# A nanobody against a helix-hairpin-helix protein

A tryptophan, with its broad indole ring, sat at the end of a helix, just ahead of a loop of mixed polar and hydrophobic residues. It belonged to our target, a helix-hairpin-helix domain-containing protein from Phenylobacterium.

Target sequence: MDLNTASVESMAKLVGLDRAYDLLLWRPYLDWSELGAVPGFGPALIAKLKTAGARIKLPGDPRTFCDQLNLPR

Starting nanobody: EVQLVESGGGVVQPGGSLRLSCAASGSTSGIRRMYWYRQAAGIERELIATISSGGSTAYVDSVKGRFTISRDNSENTMYLQMNSLRAEDTGLYYCAALEIPDRERYVYWGQGTLVTVSS

Here is the predicted structure of the unmutated complex.
Amino acid sequence: MDLNTASVESMAKLVGLDRAYDLLLWRPYLDWSELGAVPGFGPALIAKLKTAGARIKLPGDPRTFCDQLNLPR
Amino acid sequence: EVQLVESGGGVVQPGGSLRLSCAASGSTSGIRRMYWYRQAAGIERELIATISSGGSTAYVDSVKGRFTISRDNSENTMYLQMNSLRAEDTGLYYCAALEIPDRERYVYWGQGTLVTVSS
């Protein structure tokens, strides 16, 4: 599961719906250190995501980068 | 409210270097991420680099290894060091800043600074 592109439903199975929406709002994630800024994300929850096989991947294509990651255009 | 002002643009020969600055002023404590975009004539504005408040960075493939985004922790200023410049890097360079107060996304833009790579 890629934290930058996963569906809110798949994230919610791991962290609950409210936290999944906060994950979506705070995209993109450049590395794991950025999850600490998301409300409700302490070390235990971040470790749970890592153990479940979550990853952070960034696309290289500028147009895909903007569209997939909901960055300012 | 946040204001962004870019500087450092100019004319440079291919293979040369430039350093762009983006000074943020106003209510800057809520800025989560800052970005560099560029726009060449006839092309949509494209994101090229981003930096988070925690210092994490990311780059599109076309600038990796040549451009470096950074910020001064004691200042509200972001930088873009551009090395090995090519003609295709010519364009108007904008900085942008993202805030998310109370779960709402706010984006601020600078006016842009022109970079011309020409022999």

All structures and binding outcomes here were predicted by computation, and none was measured. Each design was compared with the parent sequence, meaning the best one so far. Numbering ran sequentially along each chain, without an antibody scheme.

## The binder's CDR loops

We began in CDR3 with I100M, which left predicted binding unchanged. The starting nanobody had no reliable placement on the target. The flexible methionine lay against target Trp26, but that contact brought no clear advantage, and the mutation was dropped.

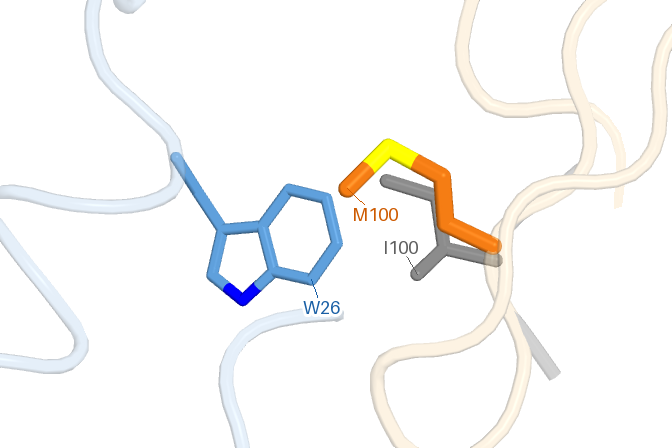
I100M beside target Trp26, with the old side chain gray, the new one orange and target residues blue. Only one of the repeated predictions is pictured each time, with dashes for its possible hydrogen bonds; the text follows the consensus of the predictions, so the two can differ.

R105I, also in CDR3, gave a predicted loss. It exchanged a long cationic side chain for a branched hydrophobic one, but neither version docked convincingly, so contacts offered no explanation.

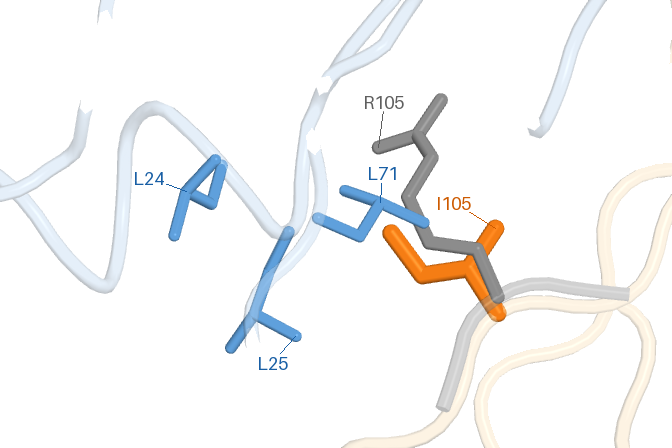
R105I with target Leu24, Leu25 and Leu71.

Y35I/R105G likewise produced a predicted loss. It removed a CDR1 ring and the CDR3 arginine together. With the binding mode still unresolved, neither mutation could be singled out.

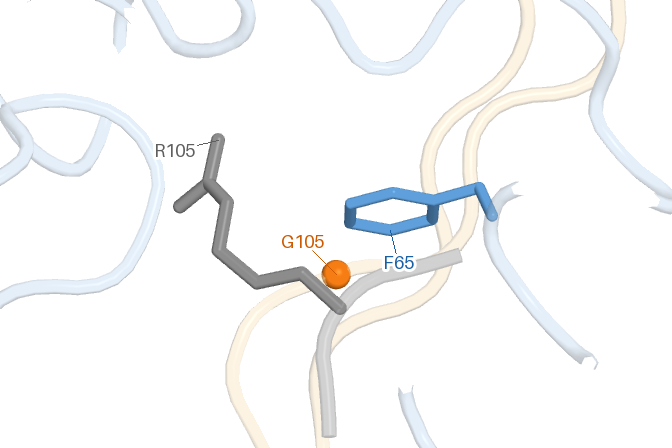
R105G with target Phe65.

With R103N, the prediction stayed level. Replacing this CDR3 charge with a neutral amide left the nanobody's position as uncertain as before.

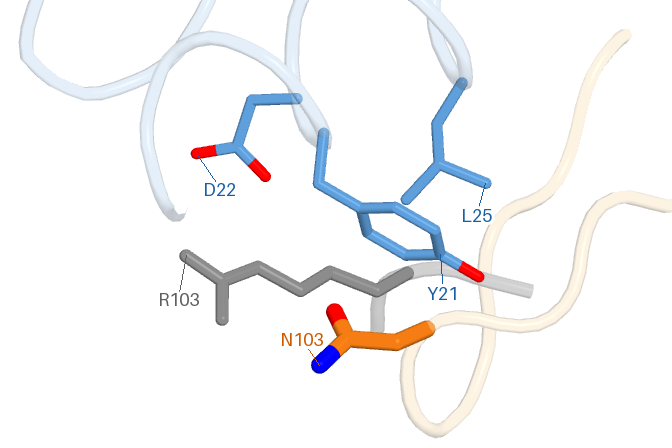
R103N with target Tyr21, Asp22 and Leu25.

S52N, in CDR2, was also predicted to be neutral. The larger asparagine rested on target Ala37, apparently too modest a contact to matter, and serine stayed.

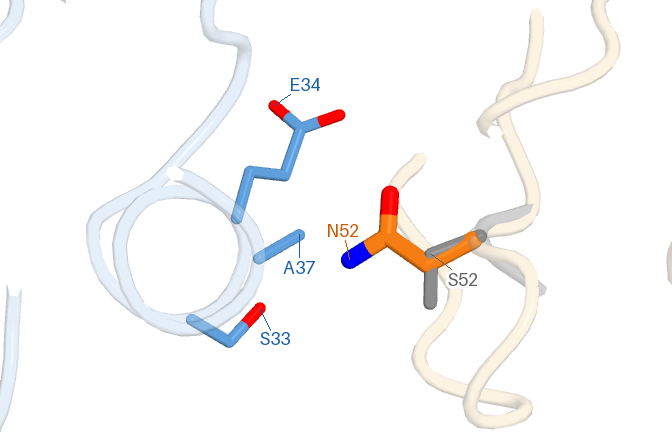
S52N with target Ser33, Glu34 and Ala37.

S52R/I100T/R103I/R105W brought a predicted loss. CDR2 acquired a charge, while CDR3 took on a threonine and traded two arginines for hydrophobic residues. No dependable complex emerged to show why it fared worse.

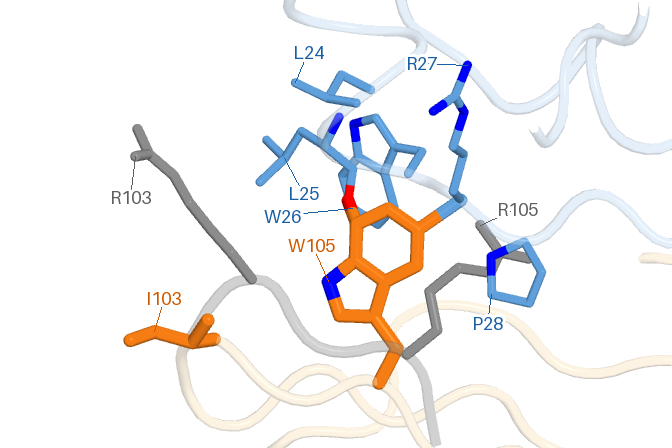
R105W and R103I with the target stretch from Leu24 to Pro28.

## Around target Pro62 and Leu71

A58L gave a predicted gain and became the parent sequence. The nanobody now had a defined placement, with its new CDR2 leucine against target Leu58 and Pro62. Leucine reaches farther than alanine, and it probably anchored the binder by covering this hydrophobic patch. As the only mutation, it could take the credit.

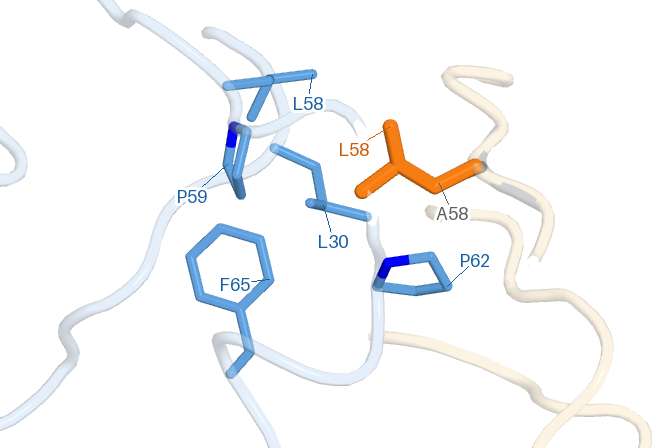
A58L with target Leu30, Leu58, Pro59, Pro62 and Phe65.

On that background, Y35T led to a predicted loss. The CDR1 tyrosine had leaned on target Leu71, whereas the shorter threonine found no lasting partner. Binder Tyr37 also lost target Pro72, and binder Leu47 lost both its packing with Arg63 and its backbone hydrogen bond to Arg73. New contacts from binder Arg33 to target Leu69 and from Leu47 to target Cys66 did not compensate. The ring seemed to help seat the target's tail against the framework.

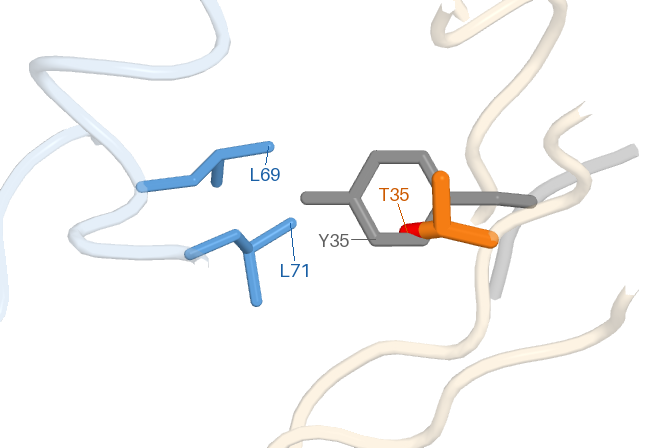
Y35T with target Leu69 and Leu71.

## Target Trp26, Glu34 and the neighboring loops

R32M made no appreciable difference to predicted binding. In CDR1, Arg32 had formed a salt bridge with target Glu34, packed against Trp26 and Glu34, and hydrogen-bonded to the backbone of Trp26 and Pro28. Methionine kept only the Glu34 packing, and binder Lys64 lost its bond to target Gly60. Perhaps those polar contacts did little more than repay the cost of shedding water.

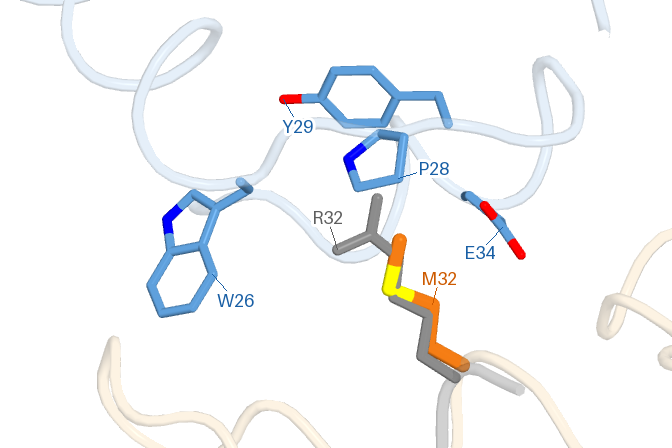
R32M with target Trp26, Pro28, Tyr29 and Glu34.

T28I/S53R/L58K/D102R caused a large predicted loss, and the defined binding mode disappeared. Binder Thr28 and Asp102 had lacked stable partners, and Ser53 had only grazed target Ser33. That made lysine at 58 the natural suspect, since it put a charge where leucine had covered a hydrophobic patch, although this design did not isolate it.

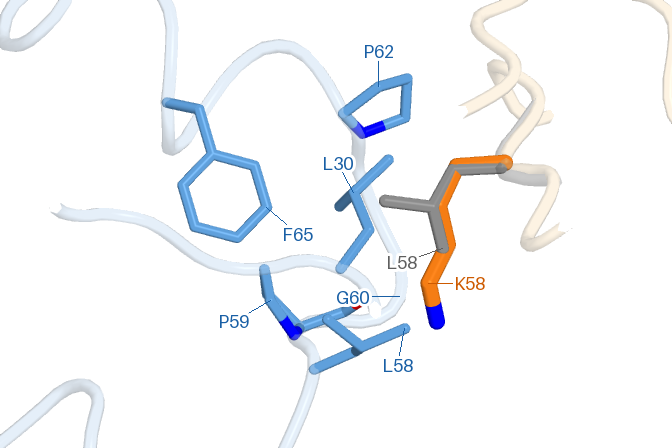
L58K with target Leu30, Leu58, Pro62 and their neighbors.

For R32F/R103Y, predicted binding held steady. Phenylalanine, like methionine, retained just the packing against target Glu34. Binder residue 103 gave up a salt bridge to target Asp22 and contact with Leu25, lying instead on Pro39, while binder Arg105 gained a hydrogen bond to the target's Gln68 backbone. Neither replaced arginine looked essential, but the parent sequence stood.

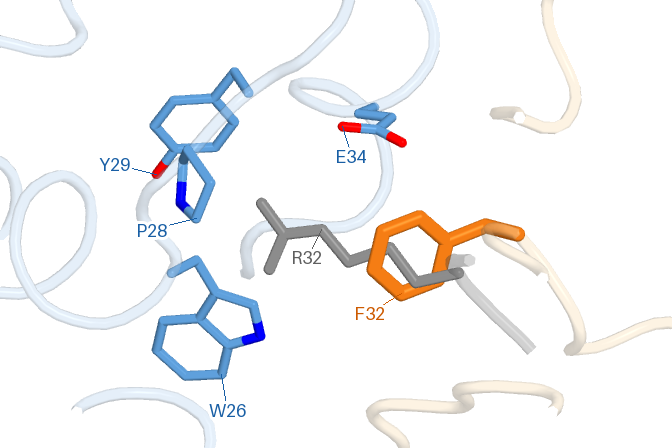
R32F with target Trp26, Pro28, Tyr29 and Glu34.

A large predicted loss followed S52N/S56P/I100V/R105I. Both CDR2 serines had touched target Leu30 and hydrogen-bonded to Asp31. In CDR3, Ile100 had met target Trp26, and Arg105 had bonded to the target's Leu25 backbone while lying along Leu69. Proline and isoleucine side chains cannot donate hydrogen bonds, which may partly explain why this design no longer docked reliably.

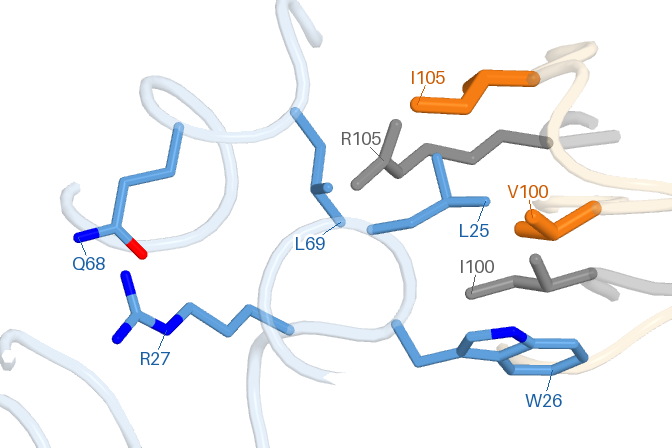
R105I and I100V with target Leu25, Trp26, Arg27, Gln68 and Leu69.

R32G/L58F also ended in a large predicted loss, with no settled complex. Binder position 32 had already tolerated losing its salt bridge, so charge alone was an unlikely cause. Glycine may have loosened CDR1, or the rigid phenyl ring may have fitted poorly against target Leu58 and Pro62.

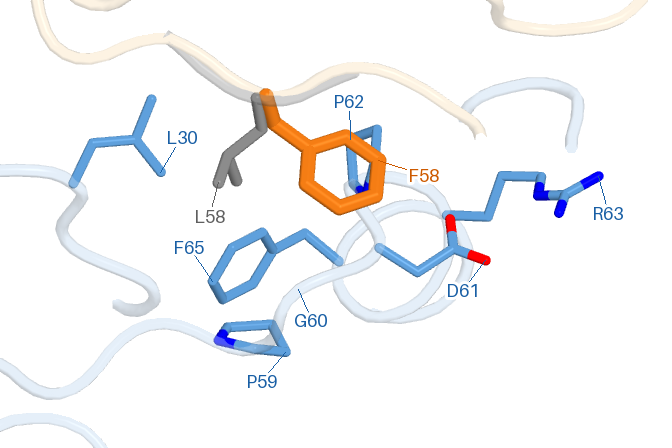
L58F with target Leu30, Pro59, Pro62 and nearby residues.

I100P/D102G yielded a predicted gain and was carried forward. Proline preserved the contact with target Trp26, and glycine, like the aspartate before it, had no consistent partner. Between them, binder Pro101 now settled onto target Leu25 and Trp26. Binder Arg103 let go of target Asp22 and Leu25, and Arg32 stopped packing against Glu34. The pair plausibly reshaped CDR3 to cover the helix's hydrophobic end.

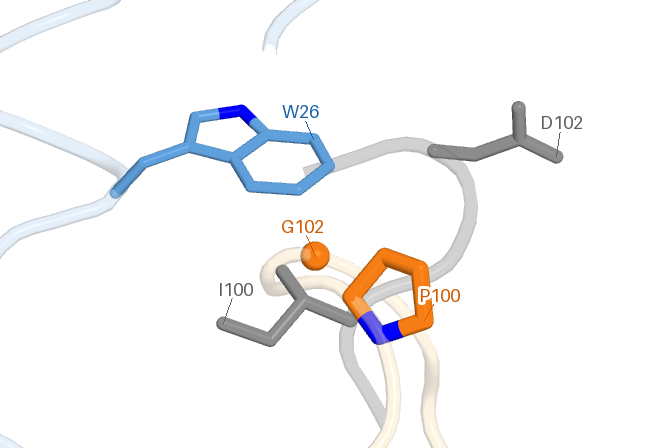
I100P and D102G with target Trp26.

## Target Leu30, Asp31 and the C-terminal tail

S52K/V107W resulted in a large predicted loss. Binder Ser52 had nestled against target Leu30 and Glu34 while bonding to Asp31, and Val107 in CDR3 had contacted target Leu71. Both replacements were much bigger, so crowding at either site could explain why the nanobody lost its placement.

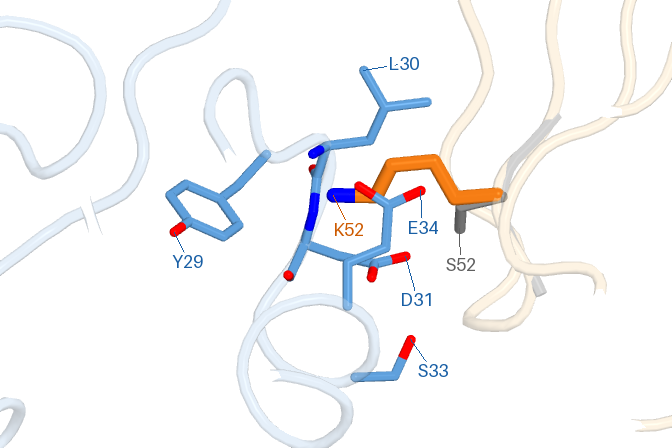
S52K with target Tyr29, Leu30, Asp31, Ser33 and Glu34.

S56Q/P100N showed neither a predicted gain nor a loss. Glutamine kept contact with target Leu30 and Asp31 and reached target Leu58, but lost serine's hydrogen bond to Asp31. Asparagine still met Trp26. Binder Pro101 came off the helix, while Arg32 exchanged target Trp26 packing for a Pro28 backbone bond, plus packing and a salt bridge with Glu34. These trades apparently cancelled, and neither mutation was kept.

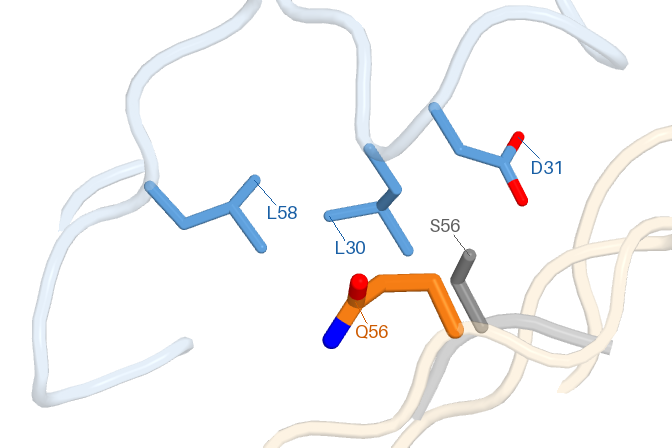
S56Q with target Leu30, Asp31 and Leu58.

R33Y/S52A/P100M/R103G delivered a predicted gain and became the parent sequence. In CDR1, Tyr33 kept arginine's contacts with target Leu30 and the Pro28 backbone. It replaced the Glu34 salt bridge with a hydrogen bond and added packing against Glu34 and Leu69, so a ring with a polar tip seemed suited to this mixed surface. Binder Ala52 retained only target Leu30, Met100 stayed on Trp26, and Gly103 brushed Leu25 and Trp26.

The surroundings adjusted too. Binder Arg32 traded Trp26 packing for bonds to target Pro28 and Glu34. In CDR2, the Gly55 backbone bonded to target Asp31, while Gly54 lost its bond to Ser33 and Ser56 its packing against Asp31. No single mutation could be credited.

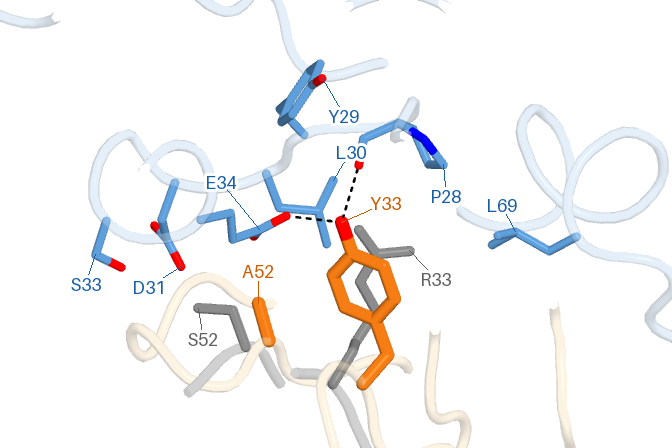
R33Y and S52A with target Pro28, Leu30, Asp31, Glu34, Leu69 and their neighbors.

With G55T/R105N came a large predicted loss. Threonine only skimmed target Asp31, where glycine had made a backbone hydrogen bond. Binder Arg105 had linked the target backbone at Leu25, Arg27 and Gln68 while resting on Leu69, but the shorter asparagine bonded only to the Leu69 backbone. Binder Tyr33 and Leu98 also lost target Leu69 and Leu71, respectively. A strained CDR2 turn, the missing arginine bridge, or both could have been responsible.

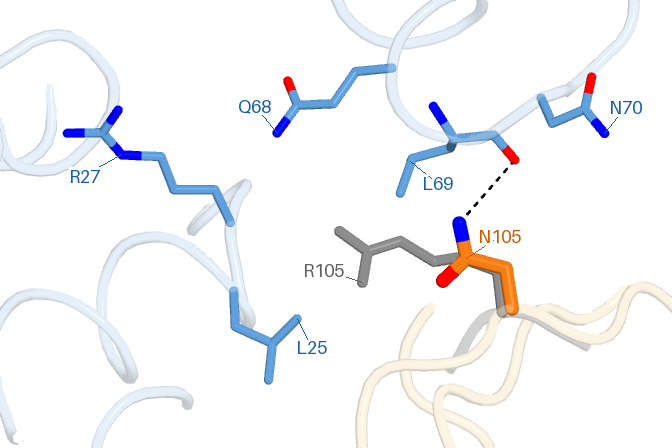
R105N with target Leu25, Arg27, Gln68, Leu69 and Asn70.

A52Y/Y59I/L98W/V107M gave a large predicted loss and no trustworthy placement. Binder Ala52 had sat against target Leu30, Leu98 against Leu69 and Leu71, and Val107 against Leu71. Binder Tyr59 had lightly touched target Gly60 through Pro62. Enlarging three residues already in contact may have overfilled the interface.

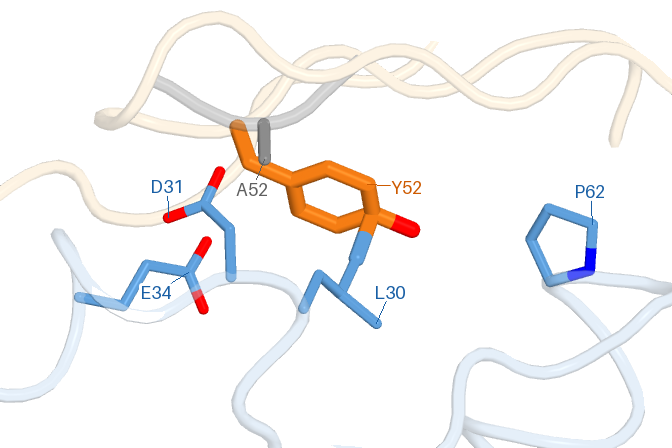
A52Y with target Leu30, Asp31, Glu34 and Pro62.

## The whole interface

The best design carried R33Y/S52A/A58L/I100M/D102G/R103G. It showed a large predicted gain over the start, with a confidently modelled interface.

Final sequence: EVQLVESGGGVVQPGGSLRLSCAASGSTSGIRYMYWYRQAAGIERELIATIASGGSTLYVDSVKGRFTISRDNSENTMYLQMNSLRAEDTGLYYCAALEMPGGERYVYWGQGTLVTVSS

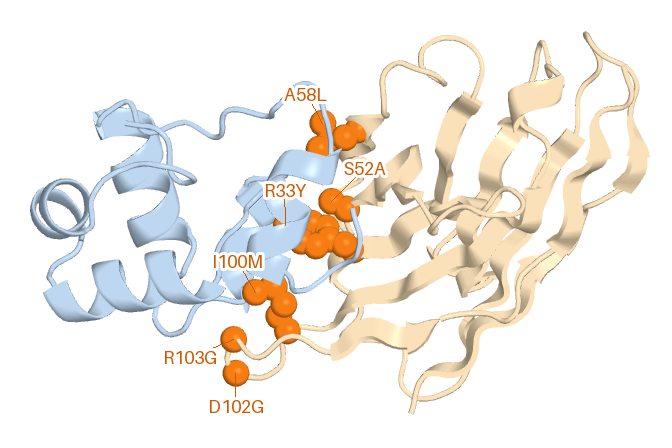
The final complex, with the target pale blue, the binder pale orange and side chains that differ from the start as orange spheres.

So what did this target want? Most clearly, the predictions favored leucine at binder position 58, against target Leu58 and Pro62, and tyrosine at 35, against target Leu71. Binder Leu98 and Val107 added aliphatic packing on the target's tail, which framework Tyr37, Leu47 and Trp109 also held.

With less certainty, since the mutations came in groups, they favored tyrosine at binder position 33 beside target Leu30 and Glu34, a small residue at 52, and Gly55 and Ser56 bonding to target Asp31. In CDR3, they favored glycines at 102 and 103, and arginine at 105 reaching the target backbone. Several side chains served at binder position 100, against target Trp26, and at 32, against Glu34.

The predictions argued against designs that added bulk at binder positions 52, 98 or 107, put lysine or phenylalanine at 58 or glycine at 32, or gave up Tyr35, Gly55 or Arg105.